The target is Armadillo repeat containing 7, from Eutheria.

Target sequence: MAQKPKVDPYVGRLGYLQALVSEFQETESQDAKEQVLANLANFAYDPSNYQYLRQLQVLDLFLDSLSEENETLVEFAIGGLCNLCADKANKEYILRAGGIPLIINCLSSPSEETVLSAVTTLMYLSPSGPGSHPELTALPVVQCMLRFSLSANTRLRNLAQIFLEDICSPSQVAEARSWGAHSALGIPLPK

Starting minibinder sequence: SKVEMFEAQYEELEEIHAELLEELEKADGKNKSKLMVRIEQHESNMEFVMRQLEEAIEEEARQ

Structure prediction before any mutation:
Amino acid sequence: MAQKPKVDPYVGRLGYLQALVSEFQETESQDAKEQVLANLANFAYDPSNYQYLRQLQVLDLFLDSLSEENETLVEFAIGGLCNLCADKANKEYILRAGGIPLIINCLSSPSEETVLSAVTTLMYLSPSGPGSHPELTALPVVQCMLRFSLSANTRLRNLAQIFLEDICSPSQVAEARSWGAHSALGIPLPK
Amino acid sequence: SKVEMFEAQYEELEEIHAELLEELEKADGKNKSKLMVRIEQHESNMEFVMRQLEEAIEEEARQ
Repeated sequence: MAQKPKVDPYVGRLGYLQALVSEFQETESQDAKEQVLANLANFAYDPSNYQYLRQLQVLDLFLDSLSEENETLVEFAIGGLCNLCADKANKEYILRAGGIPLIINCLSSPSEETVLSAVTTLMYLSPSGPGSHPELTALPVVQCMLRFSLSANTRLRNLAQIFLEDICSPSQVAEARSWGAHSALGIPLPK
Repeated sequence: SKVEMFEAQYEELEEIHAELLEELEKADGKNKSKLMVRIEQHESNMEFVMRQLEEAIEEEARQ
């Protein structure tokens, strides 16, 4: 049985979270990494923890984990990022750190929870102003959302519909639809 | 214990979920869309905690 690191029970929230981050970085056990990352992701749903998670560079830890072959780590990382990205400072950091392409790659995951978290995160990362992150509505992403809008999973279908209506322009959606129509029949449909 | 921690987290999330659903009934336009996205995120959090709770219960049962 692996021993947990000793933590003074009166150590504050920051100290507890630091111990989790240290364990994640030091362990080679995939099971331990999964449990620690799950715990870190659990703290991300509560905004009172955001300042501590920023101090401990947990955003980088989640972003780095998106490239893992262990799909469980990817799922926990995108879930944590999804919770953190609603905060303006965290959103700006994720954008500067090149998070958009990493999160887009998560759309290909076989895990529906990973895909749901990725779509939600991309919507939170969308700027209210024009055009600063064109990769969010690149043609392949819009095509992906069109496919998701036909999903049997009601949660994914709803999120994709909102993405198409609120994040994409009508012309971007129309262009993506025309590619689908062309591939099905080889004859363009009327616009 | 892990079980007690995850149970407490899930109960808190259930209370917040009920509040979000009440807000959704009153929302329209862009506010409704933003709230729907937040609710989907919240439901993902609830499912995540429930899976952690179920795993923690199974771990205790194996000991």

All structures and binding effects described here are predicted by computation rather than measured in the laboratory.

## Trial 1: V37L

With V37L in place, the binder is predicted to underperform the starting design. Binder V37, on helix 2, rests against target M123, Y124 and I162. Leucine is also hydrophobic but reaches farther and may crowd this patch, although the variant yields no reliable pose in which to check this.

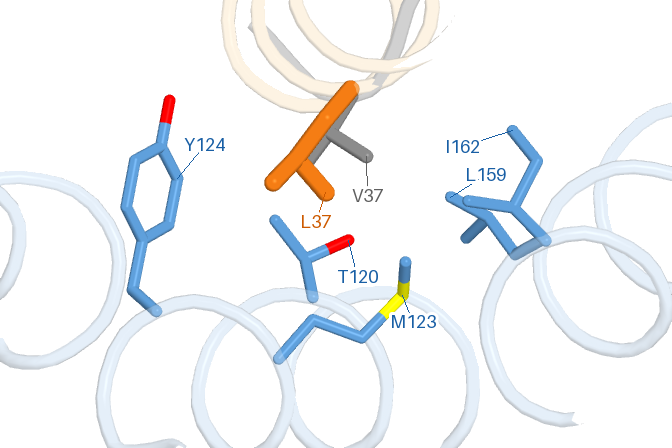
V37L near target M123, Y124 and I162, with the old side chain in gray, the new one in orange and target residues in blue. The close-ups each come from a single predicted structure, whose polar contacts are dashed; the text goes by what most predictions agree on, which may be fewer bonds.

## Trial 2: F6Y

The computed effect of F6Y on binding is detrimental. Binder F6, on helix 1, only grazes target N39 and N42. Tyrosine adds just a hydroxyl group, yet the variant cannot be placed with confidence. The sparse original contacts do not explain the loss.

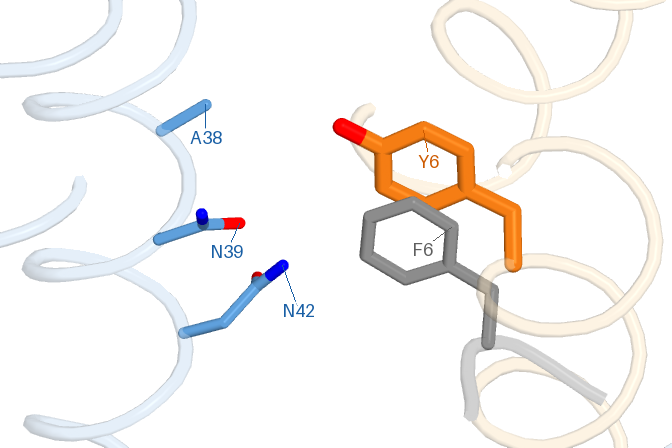
F6Y beside target A38, N39 and N42.

## Trial 3: Q41N

With Q41N, the predicted affinity falls sharply. Binder Q41, on helix 2, lies against target C82 and Y124 and hydrogen-bonds to N83, Y124 and the C82 backbone. The variant's binding mode is uncertain, but asparagine, one methylene shorter, probably leaves its amide too far from these partners.

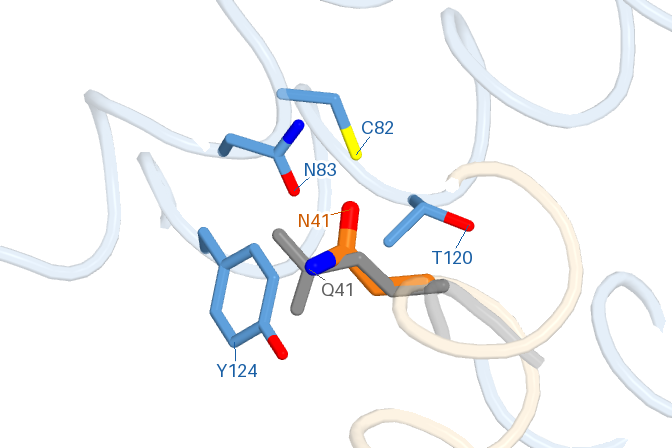
Q41N laid onto the earlier design's pose, with target C82, N83, T120 and Y124.

## Trial 4: E12L

Introduced into the binder, E12L gives a modelled affinity that is severely compromised. Binder E12, on helix 1, makes only marginal contact with target Y45, and no dependable pose emerges once its charged side chain becomes hydrophobic. So slight a contact does not account for so large an effect.

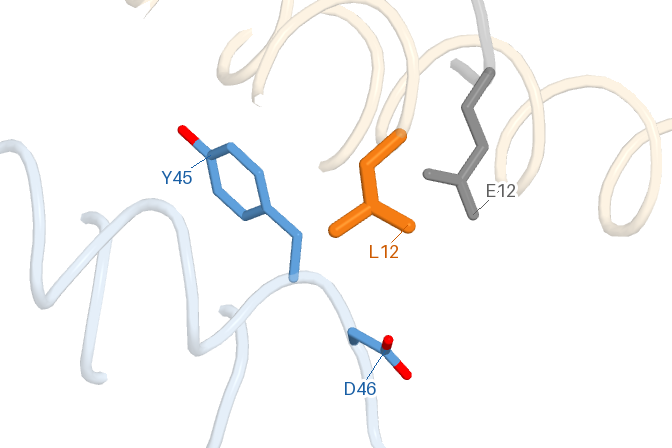
E12L beside target Y45 and D46.

## Trial 5: E40V

According to the prediction, the E40V variant binds better than the running best, which is still the starting design. Binder E40, on helix 2, contacts target R155 and L159 and forms a salt bridge with the arginine. Valine gives up the bridge but packs against both residues, while binder S33 and M36 gain contacts with target I162 and N158, respectively. A compact nonpolar group may suit this site more than a charge does. E40V is carried forward.

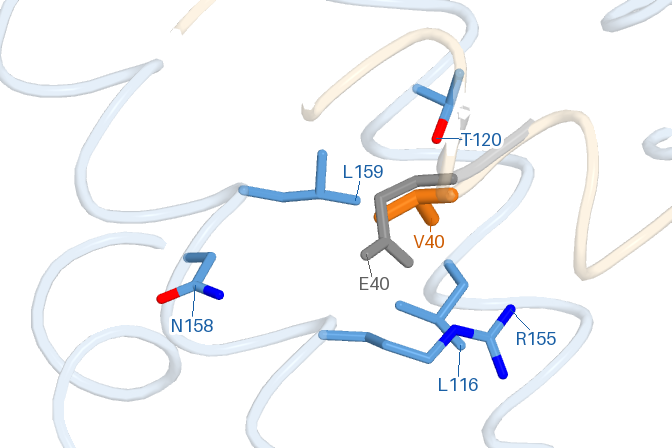
E40V among target L116, T120, R155, N158 and L159.

## Trial 6: S33R

With S33R in place, the binder is expected to outbind the running best. Binder S33, on helix 2, touches only target I162. Arginine keeps that contact and extends to target E165 and D166, forming salt bridges with both, which probably explains the gain. Elsewhere, binder R38 acquires a hydrogen bond to target Y45. S33R joins E40V in the running best.

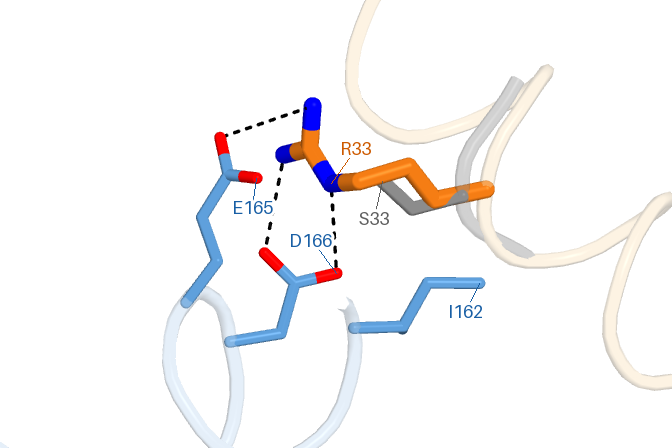
S33R beside target I162, E165 and D166.

## Trial 7: Q41H

The predicted effect of Q41H on binding is roughly neutral. Like glutamine, histidine at binder position 41 hydrogen-bonds to target N83 and Y124 and lies against C82 and Y124. It trades contact with target Y45 for T120, and binder R38 loses its bond to Y45. The imidazole ring seems to supply the polar reach that asparagine lacks. The running best retains Q41.

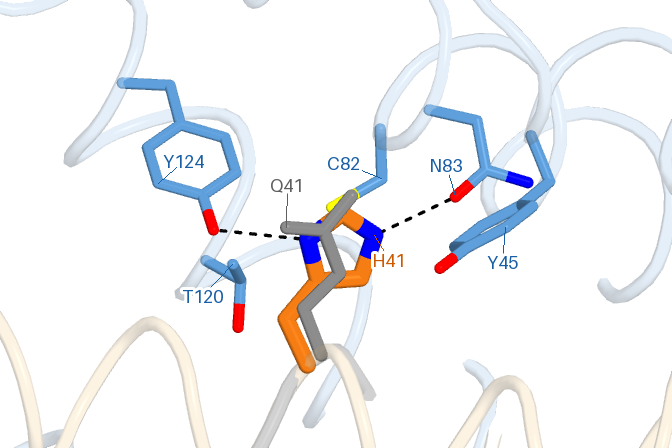
Q41H among target Y45, C82, N83, T120 and Y124.

## Trial 8: R51E

With R51E, the computed affinity falls. Binder R51, on helix 2, forms a salt bridge with target E75. The replacement puts two carboxylates close together, probably turning attraction into repulsion, and R51 stays.

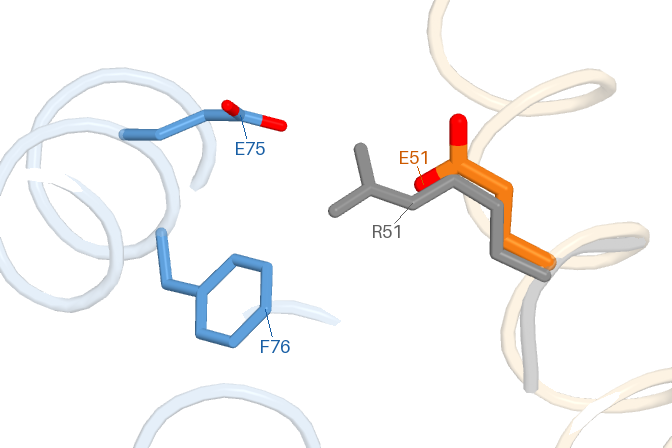
R51E beside target E75 and F76.

## Trial 9: V40Q

Introducing V40Q leaves the predicted affinity greatly reduced. Glutamine at binder position 40 still contacts target R155 and hydrogen-bonds to its backbone, but loses valine's packing against L159. Binder M36 also parts from target N158 and I162, and binder E12 approaches the like-charged target D46. The longer, polar side chain may unsettle the surrounding fit, which new contacts from binder I16 and K30 do not appear to offset.

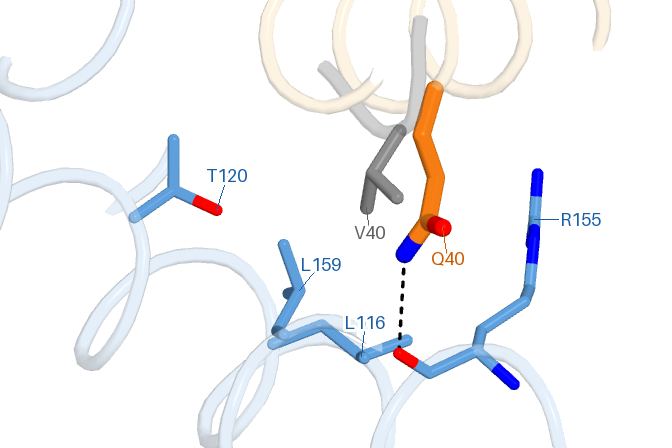
V40Q among target L116, T120, R155 and L159.

## Trial 10: N45L

According to the prediction, the N45L variant binds worse than the running best. Binder N45, on helix 2, rests against target Y45 and hydrogen-bonds to target N83. Leucine preserves the packing but has no polar group for the bond, a likely cause of the decline. Binder R38 and H42 also lose their interactions with target Y45.

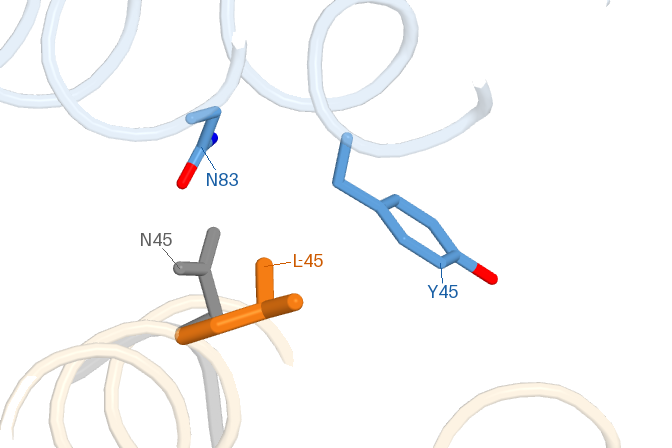
N45L beside target Y45 and N83.

## Trial 11: E43R

With E43R in place, the binder is predicted to roughly match the running best. Binder E43, on helix 2, scarcely reaches target R155. Arginine brings a like charge near that residue, and binder E47 loses its salt bridge to it. However, E47 is no longer close to the acidic target E113, and binder K30 gains contact with target D166, so the changes may cancel. E43 is retained.

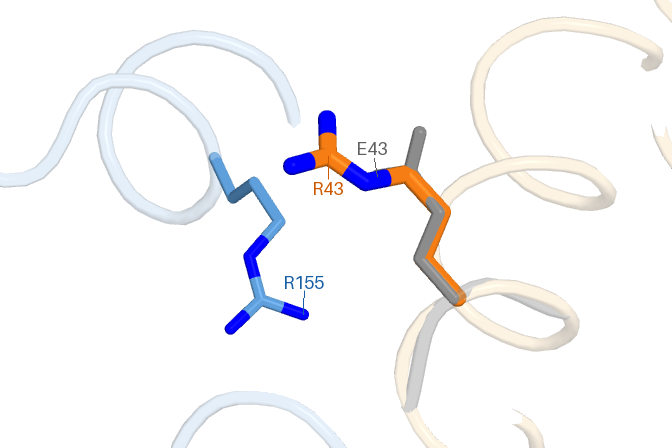
E43R beside target R155.

## Trial 12: R33E

The modelled effect of R33E on binding is strongly detrimental. Glutamate at binder position 33 still touches target I162, but it sets a negative charge beside E165 and D166, where arginine forms salt bridges. A new bridge from binder K30 to target D166 does not rescue the variant. Together with S33R, this suggests a preference for positive charge here.

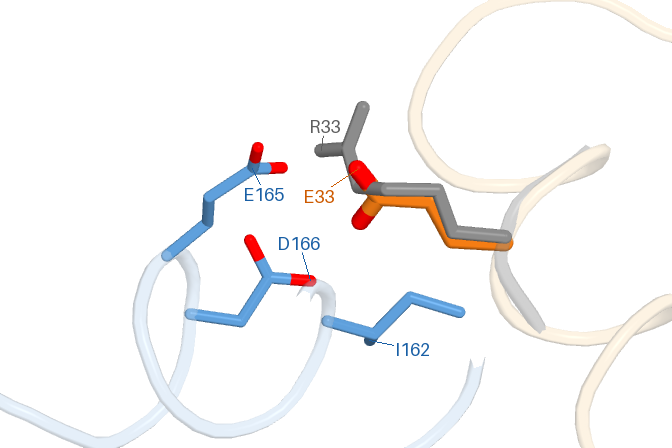
R33E beside target I162, E165 and D166.

## Trial 13: V40T

With V40T, the predicted affinity drops. Threonine resembles valine in shape but exchanges a methyl for a hydroxyl. It keeps contact with target R155 and loses L159, while binder M36 separates from target N158. As glutamate and glutamine also trail valine, nonpolar character appears to matter at binder position 40.

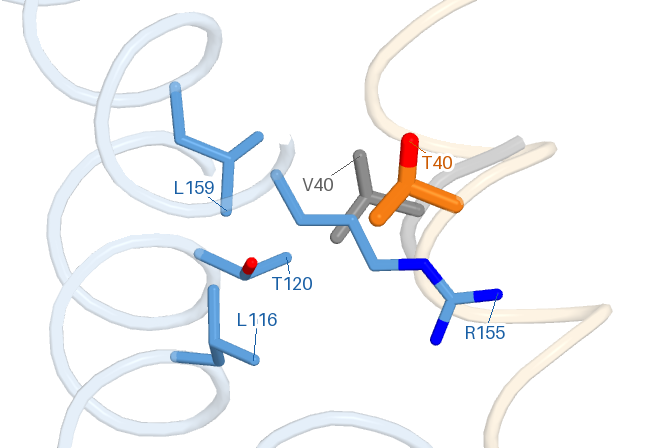
V40T among target L116, T120, R155 and L159.

## Trial 14: N45T

Introduced into the binder, N45T gives a computed affinity that is much lower. Like leucine, threonine stays against target Y45 but misses the hydrogen bond to target N83, perhaps because its hydroxyl cannot reach. Hydrogen bonds from binder Q9 to target N42, and from binder R38 and H42 to target Y45, also disappear. Threonine's poor helix propensity may help explain why it fares worse than leucine.

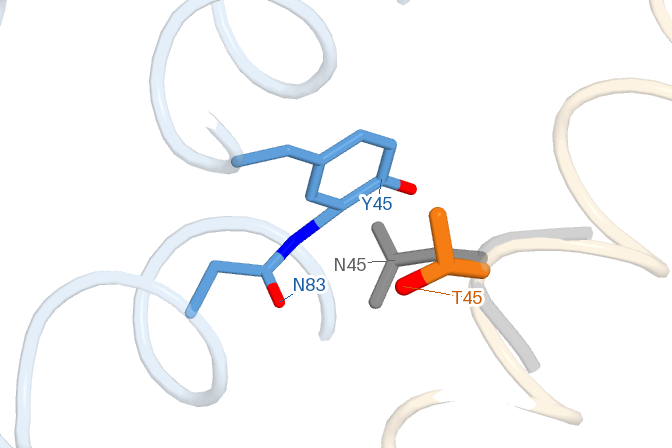
N45T beside target Y45 and N83.

## Trial 15: F48L

According to the prediction, the F48L variant binds better than the running best. Both side chains at binder position 48, on helix 2, pack against target A38, A41, N42 and F76. Elsewhere, target R155 gains a backbone hydrogen bond with binder V40 and switches its salt bridge from binder E47 to E43, while binder E59 hydrogen-bonds to target Q35. The smaller leucine may let the helix settle more favorably. F48L is carried forward.

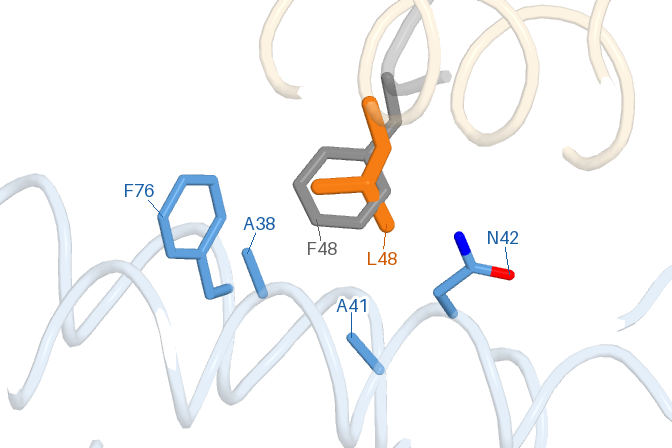
F48L among target A38, A41, N42 and F76.

## Trial 16: M5S

With M5S in place, the binder is expected to bind about as well as the running best. Binder M5, on helix 1, lies against target loop residues P5 and K6, whereas serine makes no persistent contact. This packing therefore seems to contribute little. The replacement is not adopted.

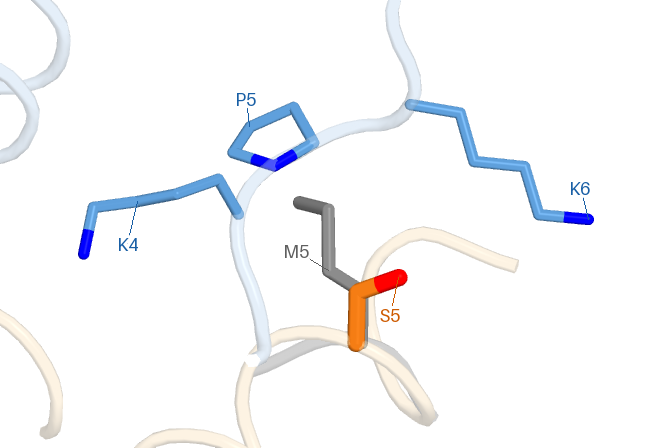
M5S beside target K4, P5 and K6.

## Overall design and target preferences

The best design of the series carries S33R, E40V and F48L and is predicted to bind far better than the starting design, with a confidently modelled interface.

Final sequence: SKVEMFEAQYEELEEIHAELLEELEKADGKNKRKLMVRIVQHESNMELVMRQLEEAIEEEARQ

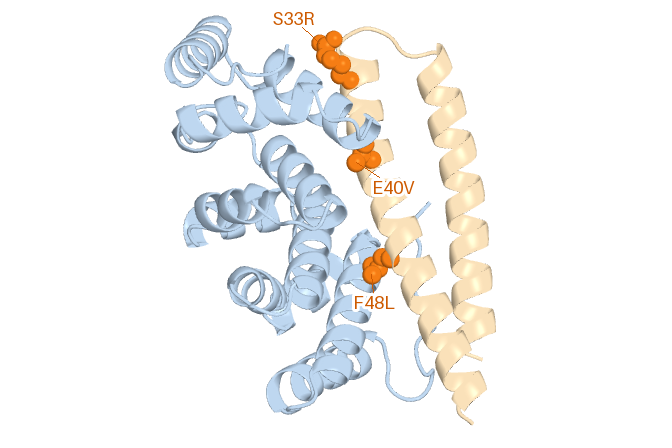
The whole final complex, with the target in pale blue, the binder in pale orange and side chains that differ from the start as orange spheres.

The predictions favor an interface carried mainly by binder helix 2, with positive charge toward both ends: R33 facing target E165 and D166, and R51 facing target E75. Between them, they favor modestly sized hydrophobic residues, with V37 against target M123, Y124 and I162, V40 against target R155 and L159, and L48 against target A38, A41, N42 and F76. Binder positions 41 and 45 call for polar groups that can reach target N83, namely glutamine or histidine at 41, which also bond to target Y124, and asparagine at 45.

Binder positions 5 and 43 tolerate the replacements tried. The predictions disfavor acidic residues at 33 and 51, polar or acidic residues at 40, leucine at 37, a shortened amide at 41 and loss of the amide at 45. They also favor keeping binder F6 and E12 over tyrosine and leucine, respectively, although the contacts do not show why.